# A nanobody against a DUF6318 family protein from Janibacter

The surface covered by the nanobody on this Janibacter DUF6318 family protein consists mostly of strands, together with a few helix and loop residues. It includes the end of the target chain and mixes nonpolar side chains with acidic and basic ones.

Target sequence: MPSDLPEAAREETKEGAAAFGKYYFIQFGEATRTGDTSTIEMLDSADCPVCRDGVENINEDTQKGWTRSKNPYSVTDVQATKRPDEGFKVSMQVKVAAHKRLDSKGQSNGNIKATRYTLTEHVVWVGGKWQIPDWIAT

Starting nanobody: QVQLVESGGGLVQSGDSLRLSCTASGRKSILSLLGWYRQAPGKRRELVADIMYSGYADYADSVKGRFTISRDNTKDTVYLQMNSLKPEDTAVYYCNAFDSFKPKQYWGKGTQVTVSS

Co-folded model of the target and the binder:
Amino acid sequence: MPSDLPEAAREETKEGAAAFGKYYFIQFGEATRTGDTSTIEMLDSADCPVCRDGVENINEDTQKGWTRSKNPYSVTDVQATKRPDEGFKVSMQVKVAAHKRLDSKGQSNGNIKATRYTLTEHVVWVGGKWQIPDWIAT
Amino acid sequence: QVQLVESGGGLVQSGDSLRLSCTASGRKSILSLLGWYRQAPGKRRELVADIMYSGYADYADSVKGRFTISRDNTKDTVYLQMNSLKPEDTAVYYCNAFDSFKPKQYWGKGTQVTVSS
Repeated sequence: MPSDLPEAAREETKEGAAAFGKYYFIQFGEATRTGDTSTIEMLDSADCPVCRDGVENINEDTQKGWTRSKNPYSVTDVQATKRPDEGFKVSMQVKVAAHKRLDSKGQSNGNIKATRYTLTEHVVWVGGKWQIPDWIAT
Repeated sequence: QVQLVESGGGLVQSGDSLRLSCTASGRKSILSLLGWYRQAPGKRRELVADIMYSGYADYADSVKGRFTISRDNTKDTVYLQMNSLKPEDTAVYYCNAFDSFKPKQYWGKGTQVTVSS
């Protein structure tokens, strides 16, 4: 697990699920900024197709040499509830700050408009750690 | 770029069943949430049911126990099995999708369901 993982996220609790879900998505934003997907791939489930699709979308930009001018994601209202089947539903309000796409020479080649959405993650405790088998943005 | 095409609507009698299908084409990302909305004359469009890529489904209270949503991820298709149909289920039913990368919605053109008494 990454050294900066919040202490709450190291425990199998509702608060731990919320802390992990938030941490995962902020790391997804950092991967979007830099093109380095190693952290989010360490955190996701082997059987999370939407996670792999997210990694692939980042990699498409990376193949073109494209990065982002900052990690544009901030979150509020992080809440975890126990699911009827397994683990937790973790919801949060995501704000995407306006920012720039950068080409391989560090020059702007596009503006990304500010936006907002709700992120909902399925977070499960397996083998002493959290995993994310699924998520949606609405 | 994503196009949603519904089928399976029609005219049926109270108590009958119908199965709606909606197939997506042109996606570049996984469609993380697929769903059905409906709009009756003079009413607002309302959620009927939706289903996550994983299969986790939610339903409007008015259809719980009568309708079942499912999806086939290999065909990018969502289904709505509608049992014990009532005249108040009469509406245009719209397919809806969100992609996995960003919250962009896509809508189908709708399919008419008419339930006579």

All structures and outcomes here are computed rather than measured, with binding judged by a score for the predicted interface. Each step modifies the best design so far, called the reference. Residues are numbered sequentially along each chain, not by an antibody scheme.

## Step 1. S100D

S100D, in the binder's CDR3, scores below the starting design, which remains the reference. A small hydroxyl gives way to a negative charge, but neither design is placed reliably on the target, so contacts cannot explain the drop.

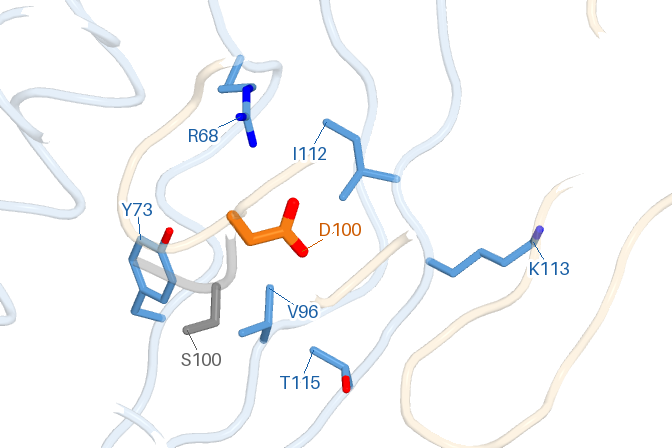
S100D near target R68, Y73 and K113, with the old binder laid onto the new pose, the old side chain gray, the new one orange and target residues blue. Throughout, dashed lines are the polar contacts of just the one model drawn; a bond that most other predictions lack is treated as absent in the text.

## Step 2. F98P+S100V

F98P+S100V is inferior by the score and is dropped. Proline removes an aromatic ring and constrains the CDR3 backbone, while valine adds a nonpolar branch. The pose stays uncertain, and neither substitution can be blamed alone.

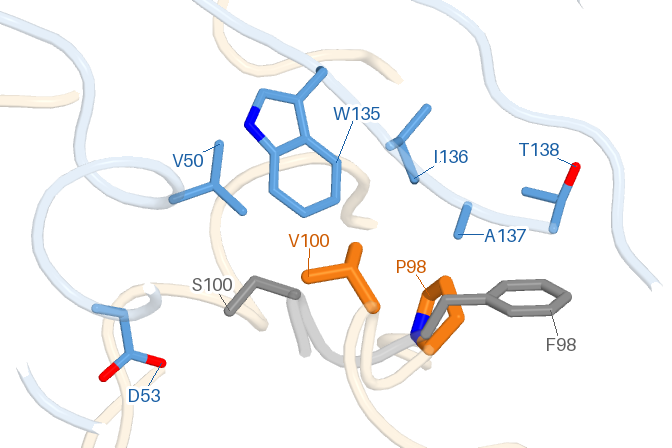
F98P+S100V with target V50, D53 and W135 through T138.

## Step 3. Y56N

In CDR2, Y56N scores below the reference and is set aside. A broad ring becomes a short polar amide, again with no dependable pose to interpret.

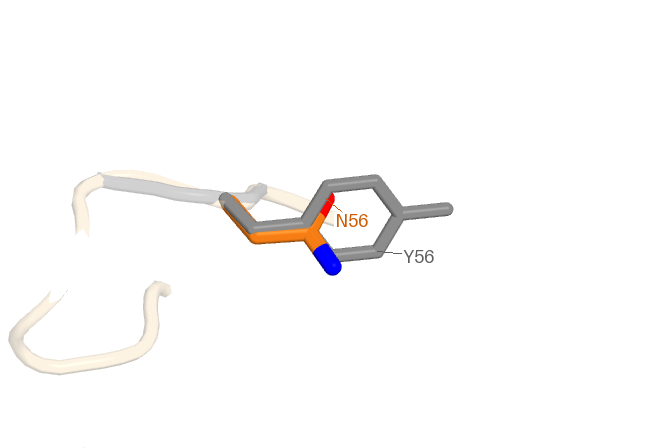
Y56N, with the old binder laid onto the new pose and no target residue near enough to draw.

## Step 4. F98Y

F98Y scores above the starting design and becomes the reference. The nanobody now has a well-defined predicted pose, with its Y98 resting against target T138. The added hydroxyl has no evident hydrogen-bond partner, so the contacts leave its benefit unexplained.

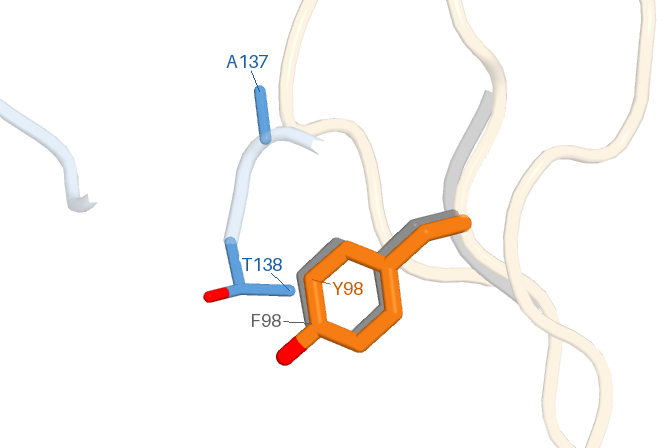
F98Y beside target A137 and T138.

## Step 5. S100Q

By the score, S100Q is inferior, and serine stays. Binder S100 lies against target V50 and hydrogen-bonds to target D53. The longer glutamine instead bonds to the backbone of target W135 and A137 and touches W135 and I136.

Binder Y98 and F101 also gain contacts, but in CDR2, M52, Y53 and Y56 lose their packing against target D134, V50 and D85, respectively. These losses may outweigh the gains in CDR3.

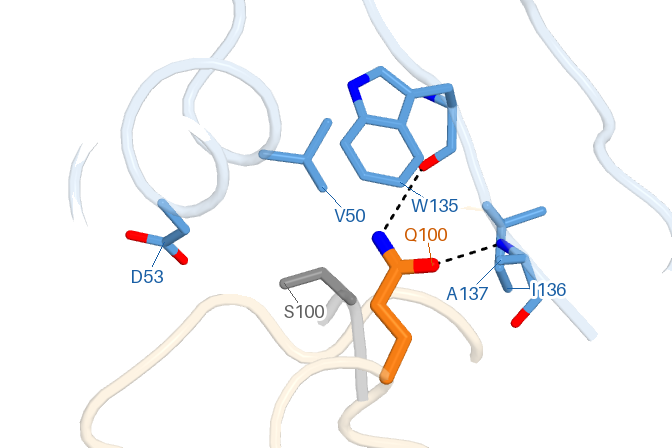
S100Q among target V50, D53, W135, I136 and A137.

## Step 6. Y56L+A57T

Y56L+A57T is superior by the score, and both substitutions are carried forward. Binder Y56 lies against target R83 and D85, whereas leucine meets target R83, K89 and H122, plausibly fitting the hydrocarbon stems of arginine and lysine. Binder A57 has no lasting contact, but T57 bonds through its backbone to target R83.

The pose also shifts. Binder M52 reaches target W135 and binder S54 engages target H122 and P133, while binder I30 and Y53 give up some helix contacts. Neither substitution can be credited separately.

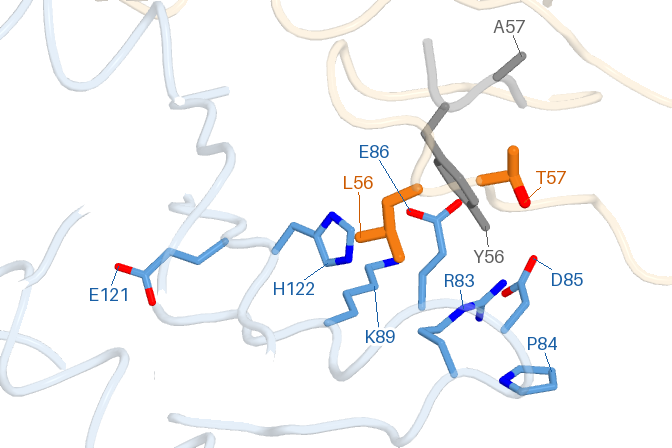
Y56L+A57T with target R83, D85, E86, K89 and H122.

## Step 7. L56E+T57Q

L56E+T57Q scores far below the reference and is discarded. The reference's contacts with target R83, K89 and H122 give way to an uncertain pose. Glutamate might seem suited to these basic neighbors, but it may be costly to bury, and target E86 is nearby. The glutamine may also contribute.

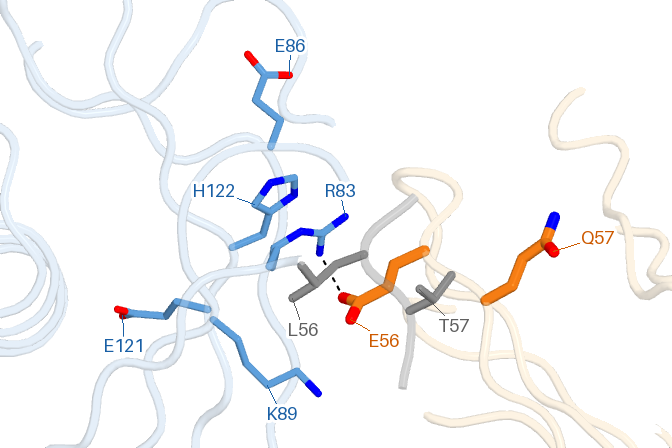
L56E+T57Q with target R83, E86, K89 and H122.

## Step 8. G55K

With G55K, the design scores above the reference and replaces it. Binder G55 has no persistent contact, and lysine only grazes target E86, which binder L56 now also touches. Charge attraction could help, though so marginal a contact is weak evidence.

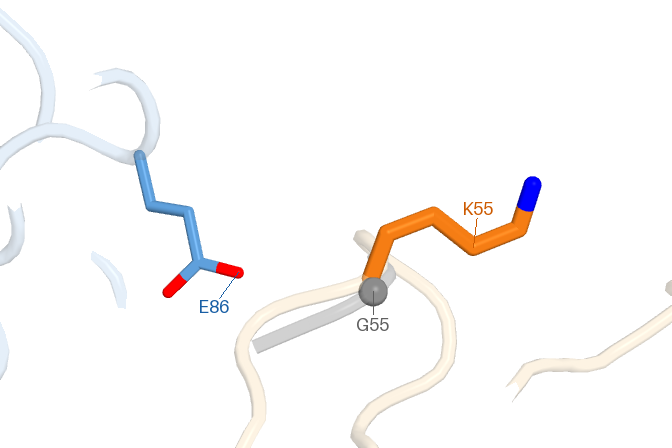
G55K beside target E86.

## Step 9. I30F+Y98F

I30F+Y98F scores about level with the reference and is not adopted. In CDR1, F30 keeps isoleucine's contact with target P49 and adds V50. In CDR3, F98 keeps target I136 and T138 and adds A137. Binder M52 and S100 gain contacts too, without net benefit. The tyrosine hydroxyl may be dispensable here, or the substitutions may offset each other.

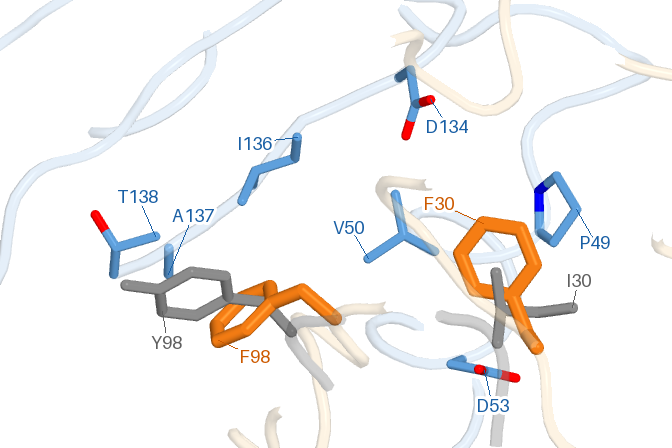
I30F+Y98F with target P49, V50, I136, A137 and T138.

## Step 10. D58Q

D58Q is inferior by the score, so aspartate is retained. Binder D58 forms a salt bridge with target K89, which the neutral glutamine hardly reaches. Binder L56 also loses target E86, while binder M52 gains target I136. The missing charge pair is the likeliest cause.

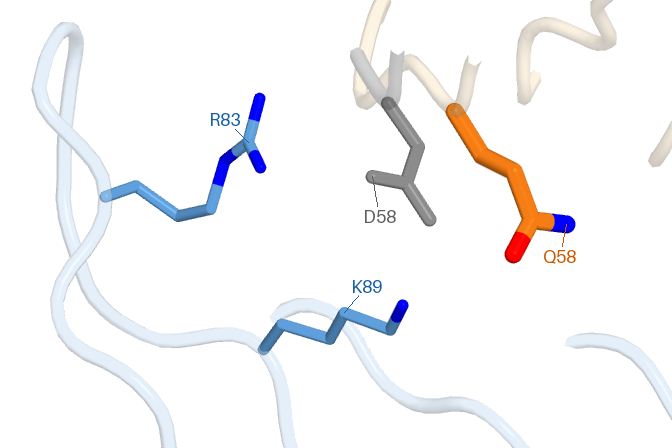
D58Q near target R83 and K89.

## Step 11. L56Q

L56Q scores far below the reference and is rejected. Binder L56 nestles among target R83, E86, K89 and H122; with glutamine, no reliable pose remains. Alongside the asparagine and glutamate results, this suggests that the site favors a nonpolar surface despite its charged lining.

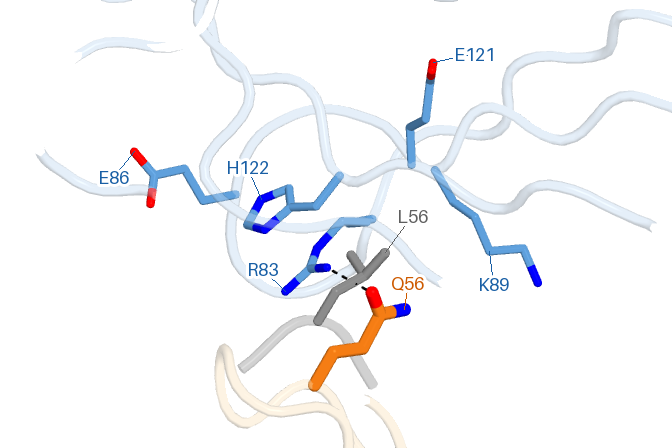
L56Q among target R83, E86, K89 and H122.

## Step 12. S100Q

On the current reference, S100Q is superior by the score and is kept. Serine's contact with target V50 is exchanged for hydrogen bonds to the backbone of target W135 and A137, plus packing against I136. Binder Y98 also bonds to the target A137 backbone, and binder M52 and T57 gain packing against target I136 and E86, respectively. Binder L56 and F101 lose some contacts.

Why the reversal from step 5? Binder M52 now keeps target D134, and the other CDR2 contacts sacrificed there already disappear in step 6. The shifted pose may therefore accommodate glutamine at less cost.

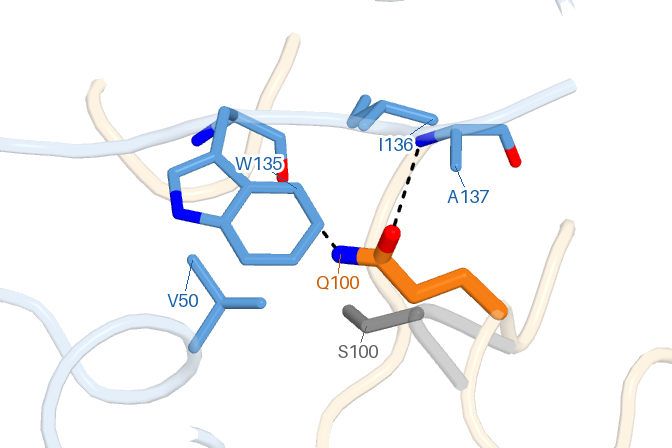
S100Q with target V50, W135, I136 and A137.

## Step 13. Y98E

Y98E is far inferior by the score, and tyrosine stays. Binder Y98 covers target I136 and T138 and bonds to the A137 backbone, while glutamate merely brushes I136 and T138. Despite some new packing elsewhere, binder Q100 loses its bond to target W135, and binder M52 leaves target I136. The ring probably supports this whole patch.

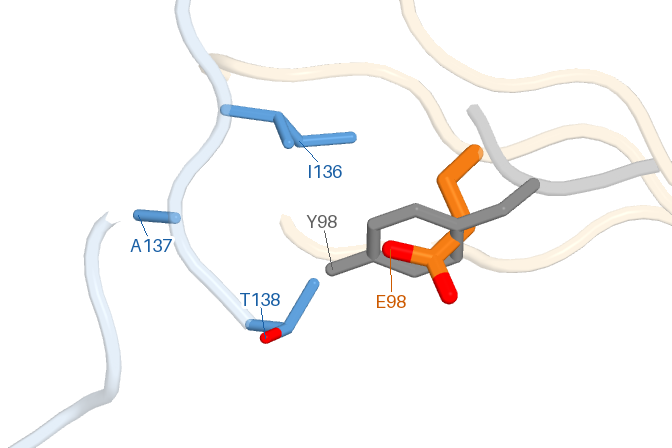
Y98E beside target I136, A137 and T138.

## Step 14. K55G

The reversion K55G scores about the same as the reference, which keeps lysine. Either residue only skims target E86. The advantage seen in step 8 apparently depends on context, in a way the contacts do not explain.

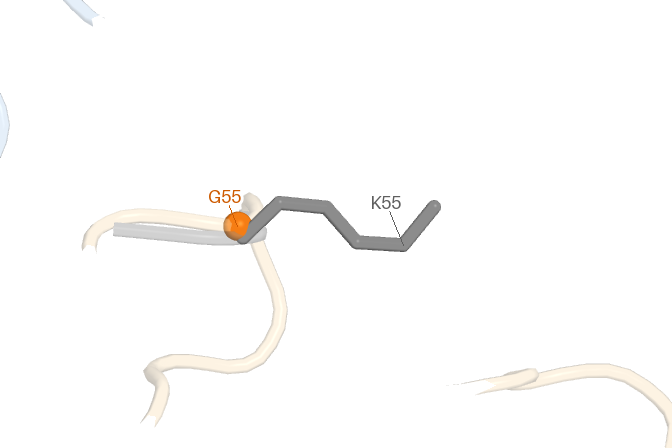
K55G, with no target residue close enough to draw.

## Step 15. S54R

S54R scores far below the reference and is not retained. Binder S54 fits against target H122, P133 and D134, hydrogen-bonding to H122 and D134. Arginine keeps the backbone bond to target D134 and reaches target D47 for a salt bridge and a hydrogen bond, but forfeits serine's side-chain bonds. Binder T57 also loses its hold on target E86. The bulkier residue probably disrupts a close polar fit.

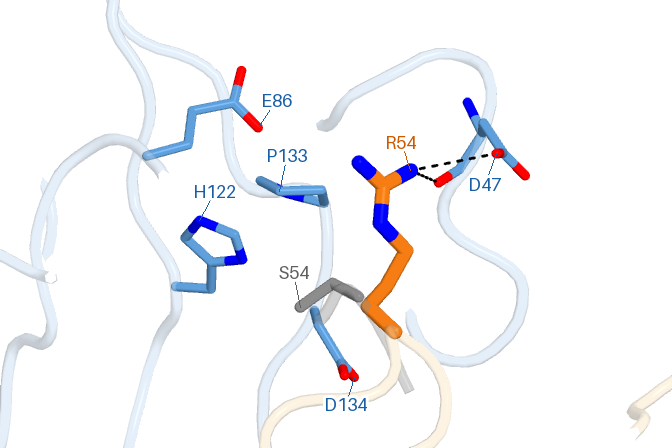
S54R with target D47, E86, H122, P133 and D134.

## The resulting design

The best design is that of step 12. It carries G55K+Y56L+A57T+F98Y+S100Q, scores far above the start and has a confidently predicted interface.

Final sequence: QVQLVESGGGLVQSGDSLRLSCTASGRKSILSLLGWYRQAPGKRRELVADIMYSKLTDYADSVKGRFTISRDNTKDTVYLQMNSLKPEDTAVYYCNAYDQFKPKQYWGKGTQVTVSS

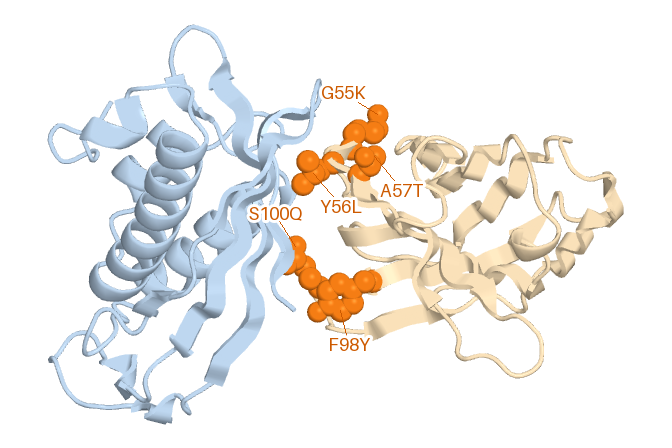
The final complex, with the target pale blue, the binder pale orange and side chains that differ from the start as orange spheres.

## What this target wants

CDR2 and CDR3 carry most of the modelled interface, assisted by CDR1 packing against target P49 and I136.

In CDR2, the predictions favor a small hydrogen-bonding residue at 54 for target H122 and D134, leucine at 56 against target R83, K89 and H122, and aspartate at 58 to pair with target R83 and K89. Binder T57 bonds to target R83 and E86, though its contribution is never isolated. Binder M52 and Y53 add packing but are untested, and lysine at 55 appears optional in the final setting.

In CDR3, they favor an aromatic ring at 98 over target I136 and T138. Glutamine at 100 can bond to the neighboring target backbone, but is favored only with the remodelled CDR2.

The predictions argue against polar replacements for leucine 56, a long charged residue at 54, an acid at 98 and loss of the charge at 58. Extra contacts alone do not ensure stronger predicted binding, particularly when they displace others.